# Designing an antibody Fv against a DUF4248 protein

The target is a DUF4248 domain-containing protein from Prevotellaceae.

Target sequence: MELSNRMYSKTELGLLYFPEATSKATARRHLMDWVKRCNPLWDELKKQGYQVGCQYFSPRQVAIIFEYLGEPDD

Starting Fv, with heavy (HC) and light (LC) chains each numbered sequentially: VH: QVQLQESGPGLVKPSQTLSLTCSFSGFSLSEGGTGVGWIRQPSGKGLEWLAHIMDLGRKFYNPSLKSRLTISKDTSKNQVSLKITSVTAADTAVYFCARFDFRDLMIDSWGQGTLVTVSS VL: DIQMTQSTSSLSASVGDRVTITCRASQSLYRVLNWYQQKPGKAVKLLIYWASNLESGVPSRFSGSGSGTDYTLTISSLQQEDFATYFCQQSLRGRPTFGQGTKLEIK

This is the structural model for those sequences.
Amino acid sequence: MELSNRMYSKTELGLLYFPEATSKATARRHLMDWVKRCNPLWDELKKQGYQVGCQYFSPRQVAIIFEYLGEPDD
Amino acid sequence: QVQLQESGPGLVKPSQTLSLTCSFSGFSLSEGGTGVGWIRQPSGKGLEWLAHIMDLGRKFYNPSLKSRLTISKDTSKNQVSLKITSVTAADTAVYFCARFDFRDLMIDSWGQGTLVTVSS
Amino acid sequence: DIQMTQSTSSLSASVGDRVTITCRASQSLYRVLNWYQQKPGKAVKLLIYWASNLESGVPSRFSGSGSGTDYTLTISSLQQEDFATYFCQQSLRGRPTFGQGTKLEIK
């Protein structure tokens, strides 16, 4: 599993953060709950043009997520 | 009202494992964005974060101490525990339990601390 | 491993003075920077979070500012009860680190 500053789908990143989730949908939901609940992170993502409904995070958005939340392997 | 209380052995011999328990009230680790963890302060020195555990079970450890630390929770008892293996005199400190608020990335409530001395 | 530096370890001031305490980070914090007050025999108290937000119950004479790597805590008119050690702290990557503390003493 390679962690790099690249584009990730929400499902892919969710599975990295929550590998014990019972389904892909659950992993994605846990990640999005975490991202939206963290006010400093969520505000920064909105400032960077986050779009509801997009299945992916851009490399820039991934870098921001890692900086606030830590990398999944940390 | 949020309260956190540390429980520890007071005195530990070198090379032994230090075990700490935090009992808390006024909140639950089942609340989203909530964590509980440990910060220590040697006498006359600064604060050093050790570890914390979040409501969904994700654990965070100080990288410089990670090989010696184990954090765990018992949500039904409102308790969080920390073990530090192979202690030395450098582990002598006041140990604080605290609530970690993930929503605003802050440590919003602290216990009074408990002194642990590592001595022969 | 973000290093937090409080260049002043102790500061003397009189009641009524305006006091500033500074904190520098080894990298940009995006204003994710908190301030705490520690008094002997009392629990550590959160004062300011996210650089400039005042925690509930904290007197309005406390304020925070800064961005990037440089942050300040200001007490606009020092009171007798403000004798304490003040710590800055960052929480990026889920790995909090603290400044060394600034002890505020009365003249």

All structures and binding outcomes here are a computer model's predictions, not measurements.

## Trial 1: HC G32->S

HC G32, in CDR-H1, only grazes target R37. Does a small polar side chain help?

The design ranks about level with its parent, the best design so far, which stays. Serine hydrogen-bonds to R37, but HC F60 loses contact with target W34, perhaps offsetting the gain.

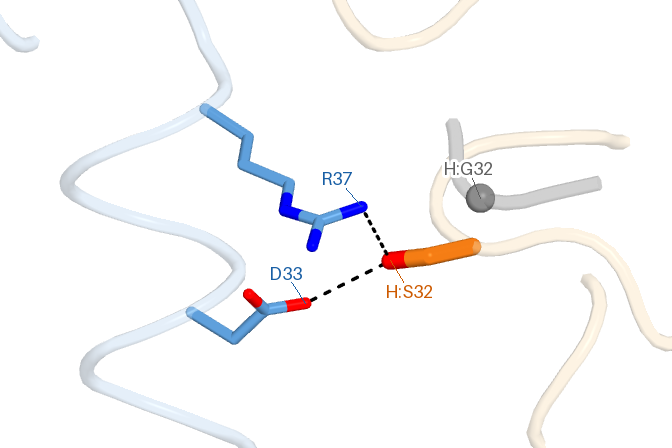
HC G32->S near target D33 and R37, with the old side chain gray, the new one orange and target residues blue. Only one of the repeated predictions is pictured each time, with dashes for its possible hydrogen bonds; a bond that most other predictions lack is treated as absent in the text.

## Trial 2: HC G32->P + HC L105->I

What if that glycine beside R37 becomes proline, while HC L105, resting against target C38 and P40 from CDR-H3, becomes isoleucine?

The pair ranks worse and is dropped. Proline meets R37, and isoleucine keeps leucine's partners while adding target Y68. These contacts don't explain the decline, and neither substitution can be singled out.

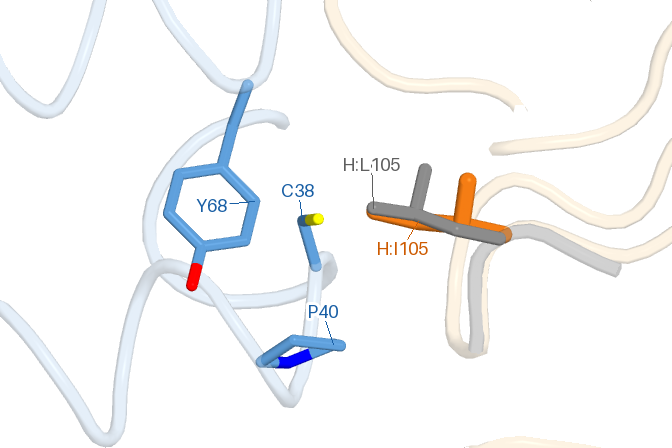
HC L105->I with target C38, P40 and Y68.

## Trial 3: LC R93->Y

In CDR-L3, LC R93 forms salt bridges with target E67 and E71 and backbone hydrogen bonds with E67 and Y68. Can tyrosine take its place?

It scores far below the parent and is discarded. The model cannot place this binder reliably, so there are no new contacts to interpret. Losing a positive charge beside acidic residues is a plausible cause.

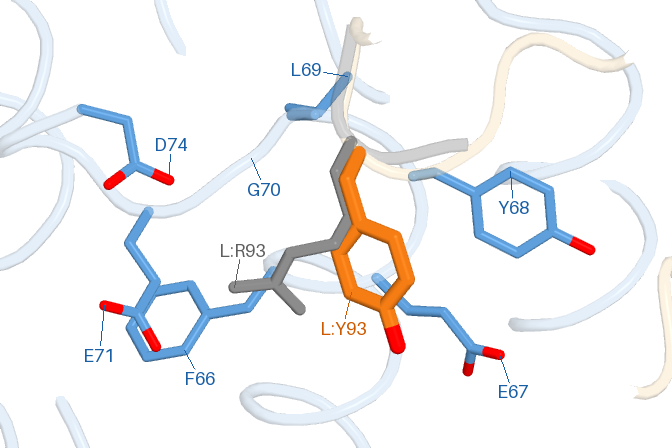
LC R93->Y with target residues including E67, Y68 and E71.

## Trial 4: HC R103->Q

HC R103, in CDR-H3, lies against target R37 and bonds backbone to backbone with target N39. What does removing its charge do?

The ranking hardly moves, and the parent stays. Glutamine preserves both interactions, suggesting that charge matters little here.

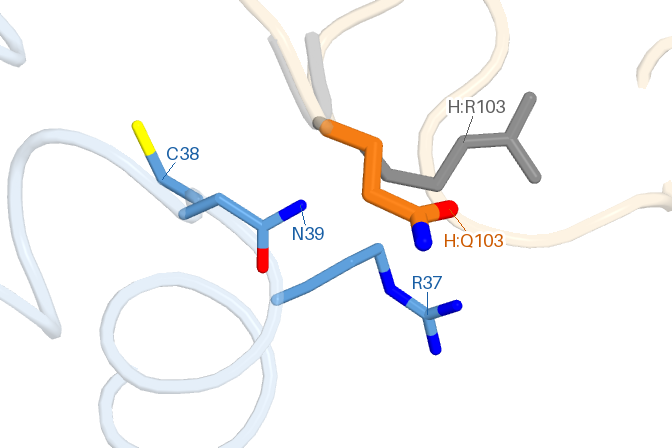
HC R103->Q with target R37, C38 and N39.

## Trial 5: HC G32->S + HC F102->Y

HC G32 skims target R37, while HC F102, in CDR-H3, sits against target W34, C38 and L69. What happens when both positions gain a hydroxyl?

The pair ranks better and becomes the parent. Serine leans on R37, and tyrosine retains W34 and L69 but releases C38. Since serine alone changed little, tyrosine probably contributes, independently or together with it. The contacts don't reveal how.

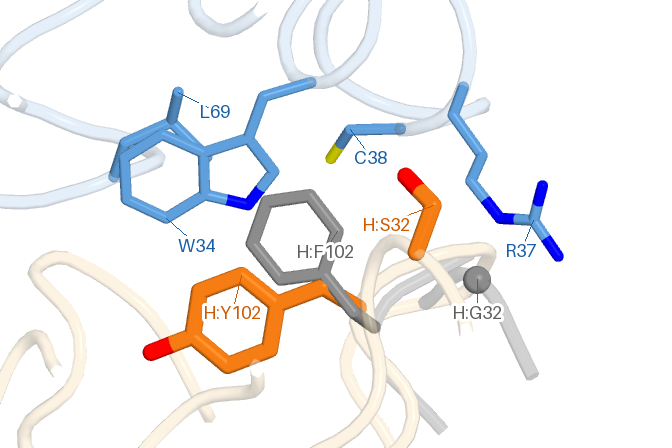
HC G32->S + HC F102->Y with target W34, R37, C38 and L69.

## Trial 6: HC S32->Y + HC R103->T

HC S32 now touches target R37, and HC R103 holds its backbone bond to target N39. How do a larger residue at 32 and a smaller one at 103 fare?

They score about even with the parent and are not kept. Tyrosine stays against R37 and adds packing and a hydrogen bond with target D33. Threonine maintains the N39 bond, which involves no side-chain atoms. Both substitutions may be neutral, or their effects may cancel.

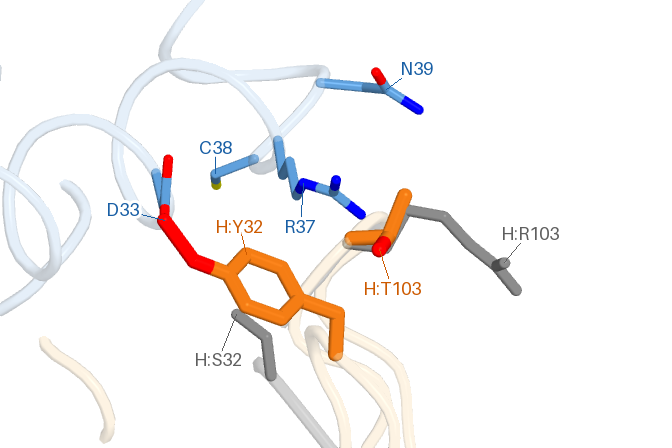
HC S32->Y + HC R103->T with target D33, R37 and N39.

## Trial 7: LC L92->V

LC L92, in CDR-L3, rests on target Y68. Does shortening it to valine matter?

The substitution is predicted to weaken binding greatly and is rejected. Valine contacts target E67 instead, while LC Q27 loses its hydrogen bond to E67 and LC R93 its backbone bond to Y68. Valine branches close to the backbone, which may distort the loop and disturb these neighbors.

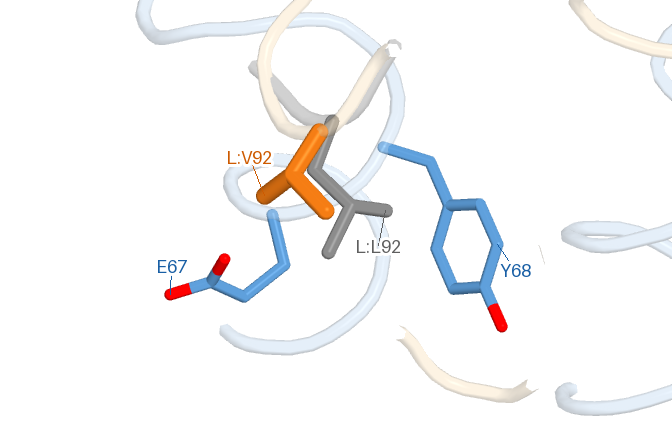
LC L92->V with target E67 and Y68.

## Trial 8: HC G33->I

HC G33, in CDR-H1, makes only glancing contact with target R37. What comes of putting a bulky hydrophobic residue here?

It scores above the parent and is carried forward. Isoleucine nestles against target W34 and R37, probably filling space beside the indole ring and the arginine's nonpolar stem. That apparently outweighs a new close approach between the positive charges of HC R103 and target R37.

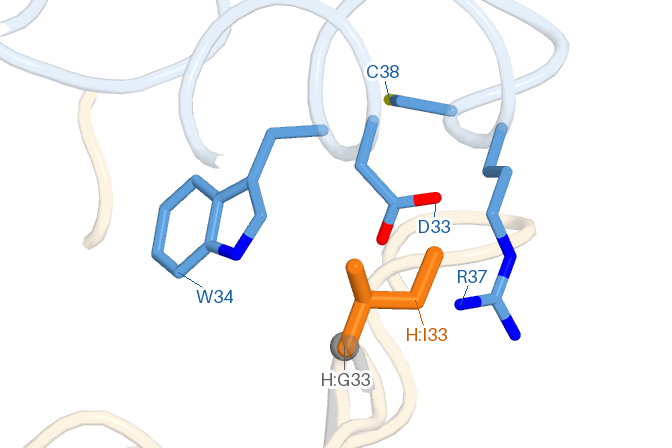
HC G33->I with target D33, W34, R37 and C38.

## Trial 9: HC L56->G

HC L56, in CDR-H2, lies against target F18 and H30. What if the loop trades this side chain for flexibility?

The design ranks far worse, so leucine stays. Glycine scarcely reaches F18 and loses H30. The likely cost is lost hydrophobic packing against these rings, possibly compounded by a looser loop.

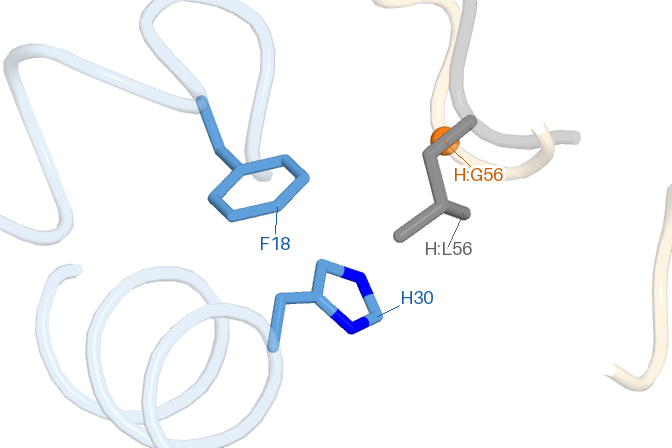
HC L56->G with target F18 and H30.

## Trial 10: HC R58->S

Also in CDR-H2, HC R58 contacts target Y17 and W34 and hydrogen-bonds to the backbone of target L69 and E71. How does a short serine compare?

It is predicted to strengthen binding, giving a new parent. Serine bonds to the Y17 backbone and touches target F18 and W34. Elsewhere, HC S32 reaches target H30, and HC E31 forms a salt bridge with target R37, although it also nears the target's acidic D33. The smaller residue may let the heavy-chain loops settle more comfortably.

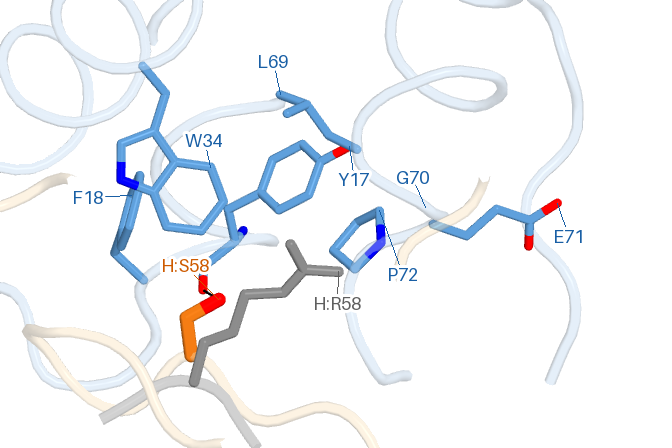
HC R58->S with target Y17, F18, W34, L69 and E71.

## Trial 11: LC L92->Y

LC L92 still sits against target Y68. What does an aromatic ring do there?

The result is roughly a tie, leaving the parent in place. Like valine, tyrosine shifts to target E67, but this time the backbone bond from LC R93 to Y68 survives. Heavy-chain contacts are both gained and lost. Preserving the neighboring backbone geometry may therefore matter more than touching Y68 from position 92.

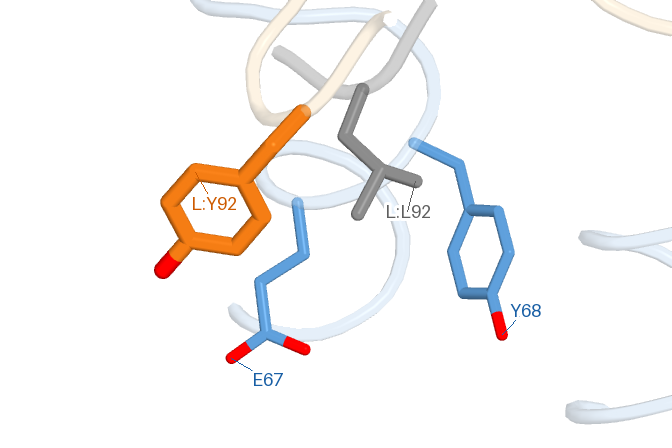
LC L92->Y with target E67 and Y68.

## Trial 12: HC D104->Y

HC D104, in CDR-H3, hydrogen-bonds to target N39. Does tyrosine offer anything more?

Predicted binding is essentially unchanged, and aspartate stays. Tyrosine also bonds to N39 and adds packing with N39 and target P40. The negative charge seems dispensable, and the extra surface brings no evident benefit.

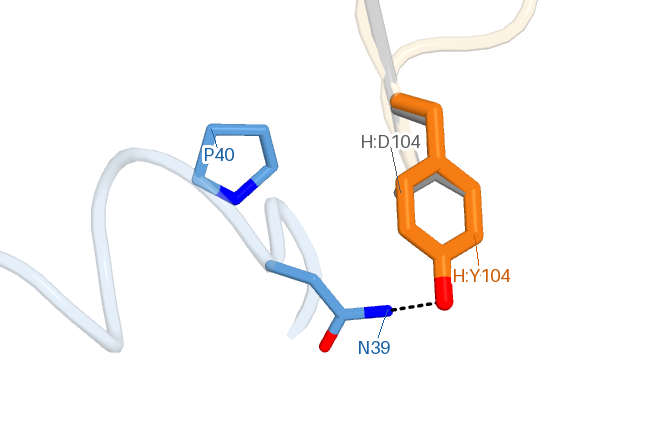
HC D104->Y with target N39 and P40.

## Trial 13: LC W50->F

LC W50, in CDR-L2, covers target N39, P40 and D43. Is a smaller ring enough?

It ranks alongside the parent and is not adopted. Phenylalanine retains only P40, suggesting that a ring against this proline supplies most of what the position contributes.

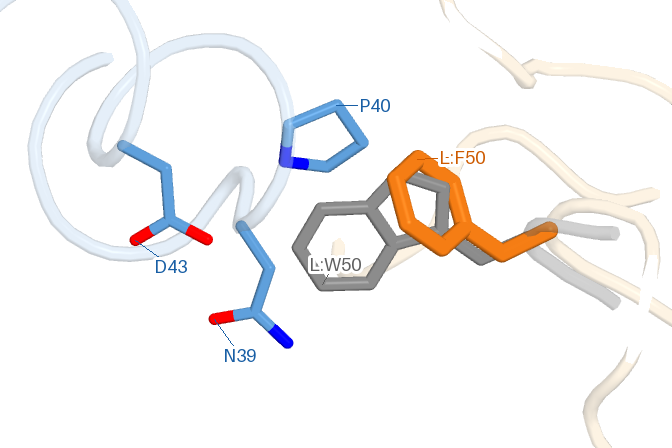
LC W50->F with target N39, P40 and D43.

## Trial 14: LC S91->Y

LC S91, in CDR-L3, just brushes target Y68. Would a longer side chain engage it?

The design scores about the same, so serine remains. Tyrosine's contact is equally marginal, perhaps because the side chain is not aimed at the target.

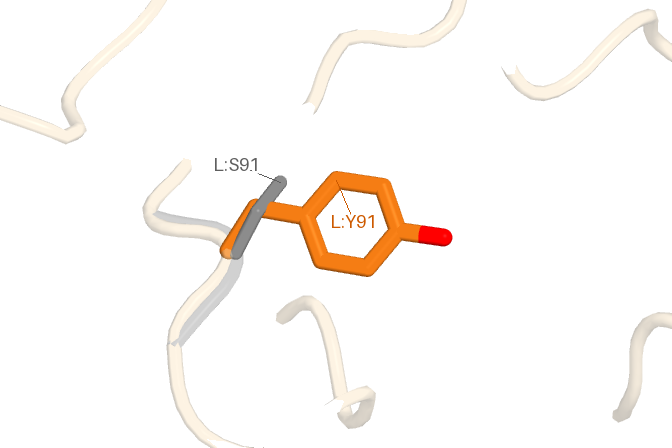
LC S91->Y, with no target residue close enough to be drawn.

## Trial 15: HC R103->G + LC R93->P

HC R103 sits near the like charge of target R37 and bonds to the N39 backbone. LC R93 pairs with the backbone of target E67 and Y68 and salt-bridges E67. What follows from replacing both arginines?

The pair ranks far below the parent and is dropped. Glycine keeps the N39 bond. Proline still touches E67 but, with no charge or backbone NH and a constrained shape, loses the salt bridge and backbone bonds. Earlier trials make position 93 the likelier cause, though glycine's effect is not isolated.

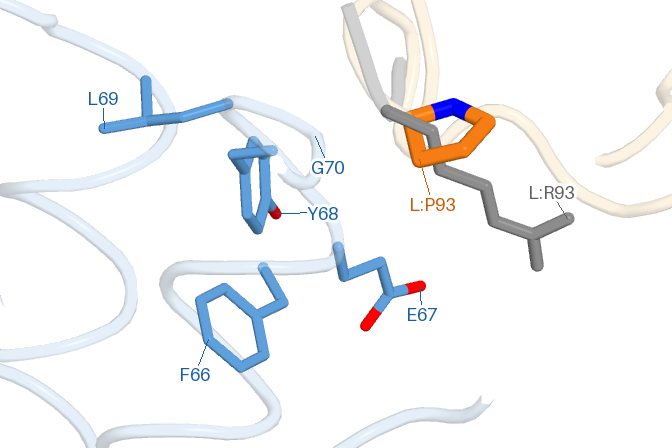
LC R93->P with target F66 through G70.

## Trial 16: HC G57->Y

HC G57, in CDR-H2, hydrogen-bonds through its backbone to target E20. How does adding a ring play out?

The design ranks worse, and glycine is retained. Tyrosine lies against E20, but the hydrogen bond disappears. Glycine may allow a backbone shape that tyrosine cannot easily adopt.

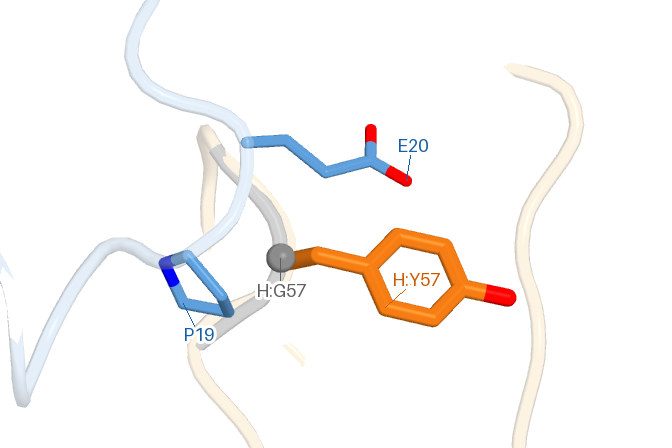
HC G57->Y with target P19 and E20.

## The final design: HC G32->S + HC G33->I + HC R58->S + HC F102->Y

The best design combines the substitutions from trials 5, 8 and 10. It ranks far better than the start, and its interface is confidently predicted.

Final sequence: VH: QVQLQESGPGLVKPSQTLSLTCSFSGFSLSESITGVGWIRQPSGKGLEWLAHIMDLGSKFYNPSLKSRLTISKDTSKNQVSLKITSVTAADTAVYFCARFDYRDLMIDSWGQGTLVTVSS VL: DIQMTQSTSSLSASVGDRVTITCRASQSLYRVLNWYQQKPGKAVKLLIYWASNLESGVPSRFSGSGSGTDYTLTISSLQQEDFATYFCQQSLRGRPTFGQGTKLEIK

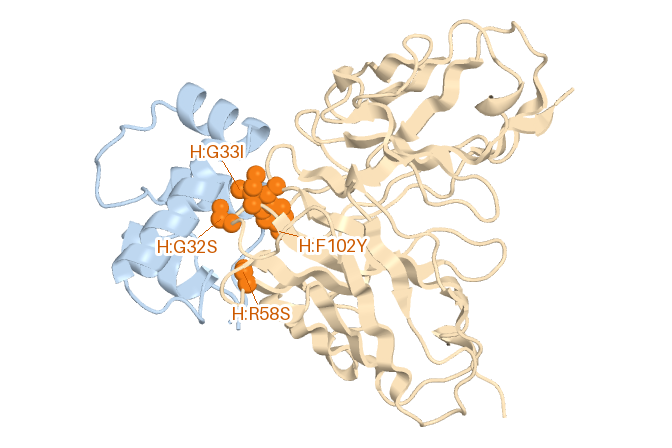
The whole final complex, with the target pale blue, the binder pale orange and side chains that differ from the start as orange spheres.

## What does this target want from a binder?

The predictions favor hydrophobic cover for the target's rings: HC L56 against F18 and H30, and HC I33 and HC Y102 around W34, the tyrosine tested only once HC S32 accompanies it. Nearby, they prefer small residues, with glycine at HC 57 and serine at HC 58.

At target E67 and Y68, they favor LC R93, with its positive charge and backbone bonds, beside leucine or tyrosine at LC 92. The region around target N39 and P40 is more tolerant. HC 103 supplies a backbone bond with various side chains, HC 104 accepts aspartate or tyrosine as a hydrogen-bond partner, and LC 50 accepts tryptophan or phenylalanine.

The predictions argue against tyrosine or proline at LC 93, valine at LC 92, removing the HC L56 side chain, adding a ring at HC 57, and combining HC P32 with HC I105. Extra contacts alone do not reliably improve a design's rank.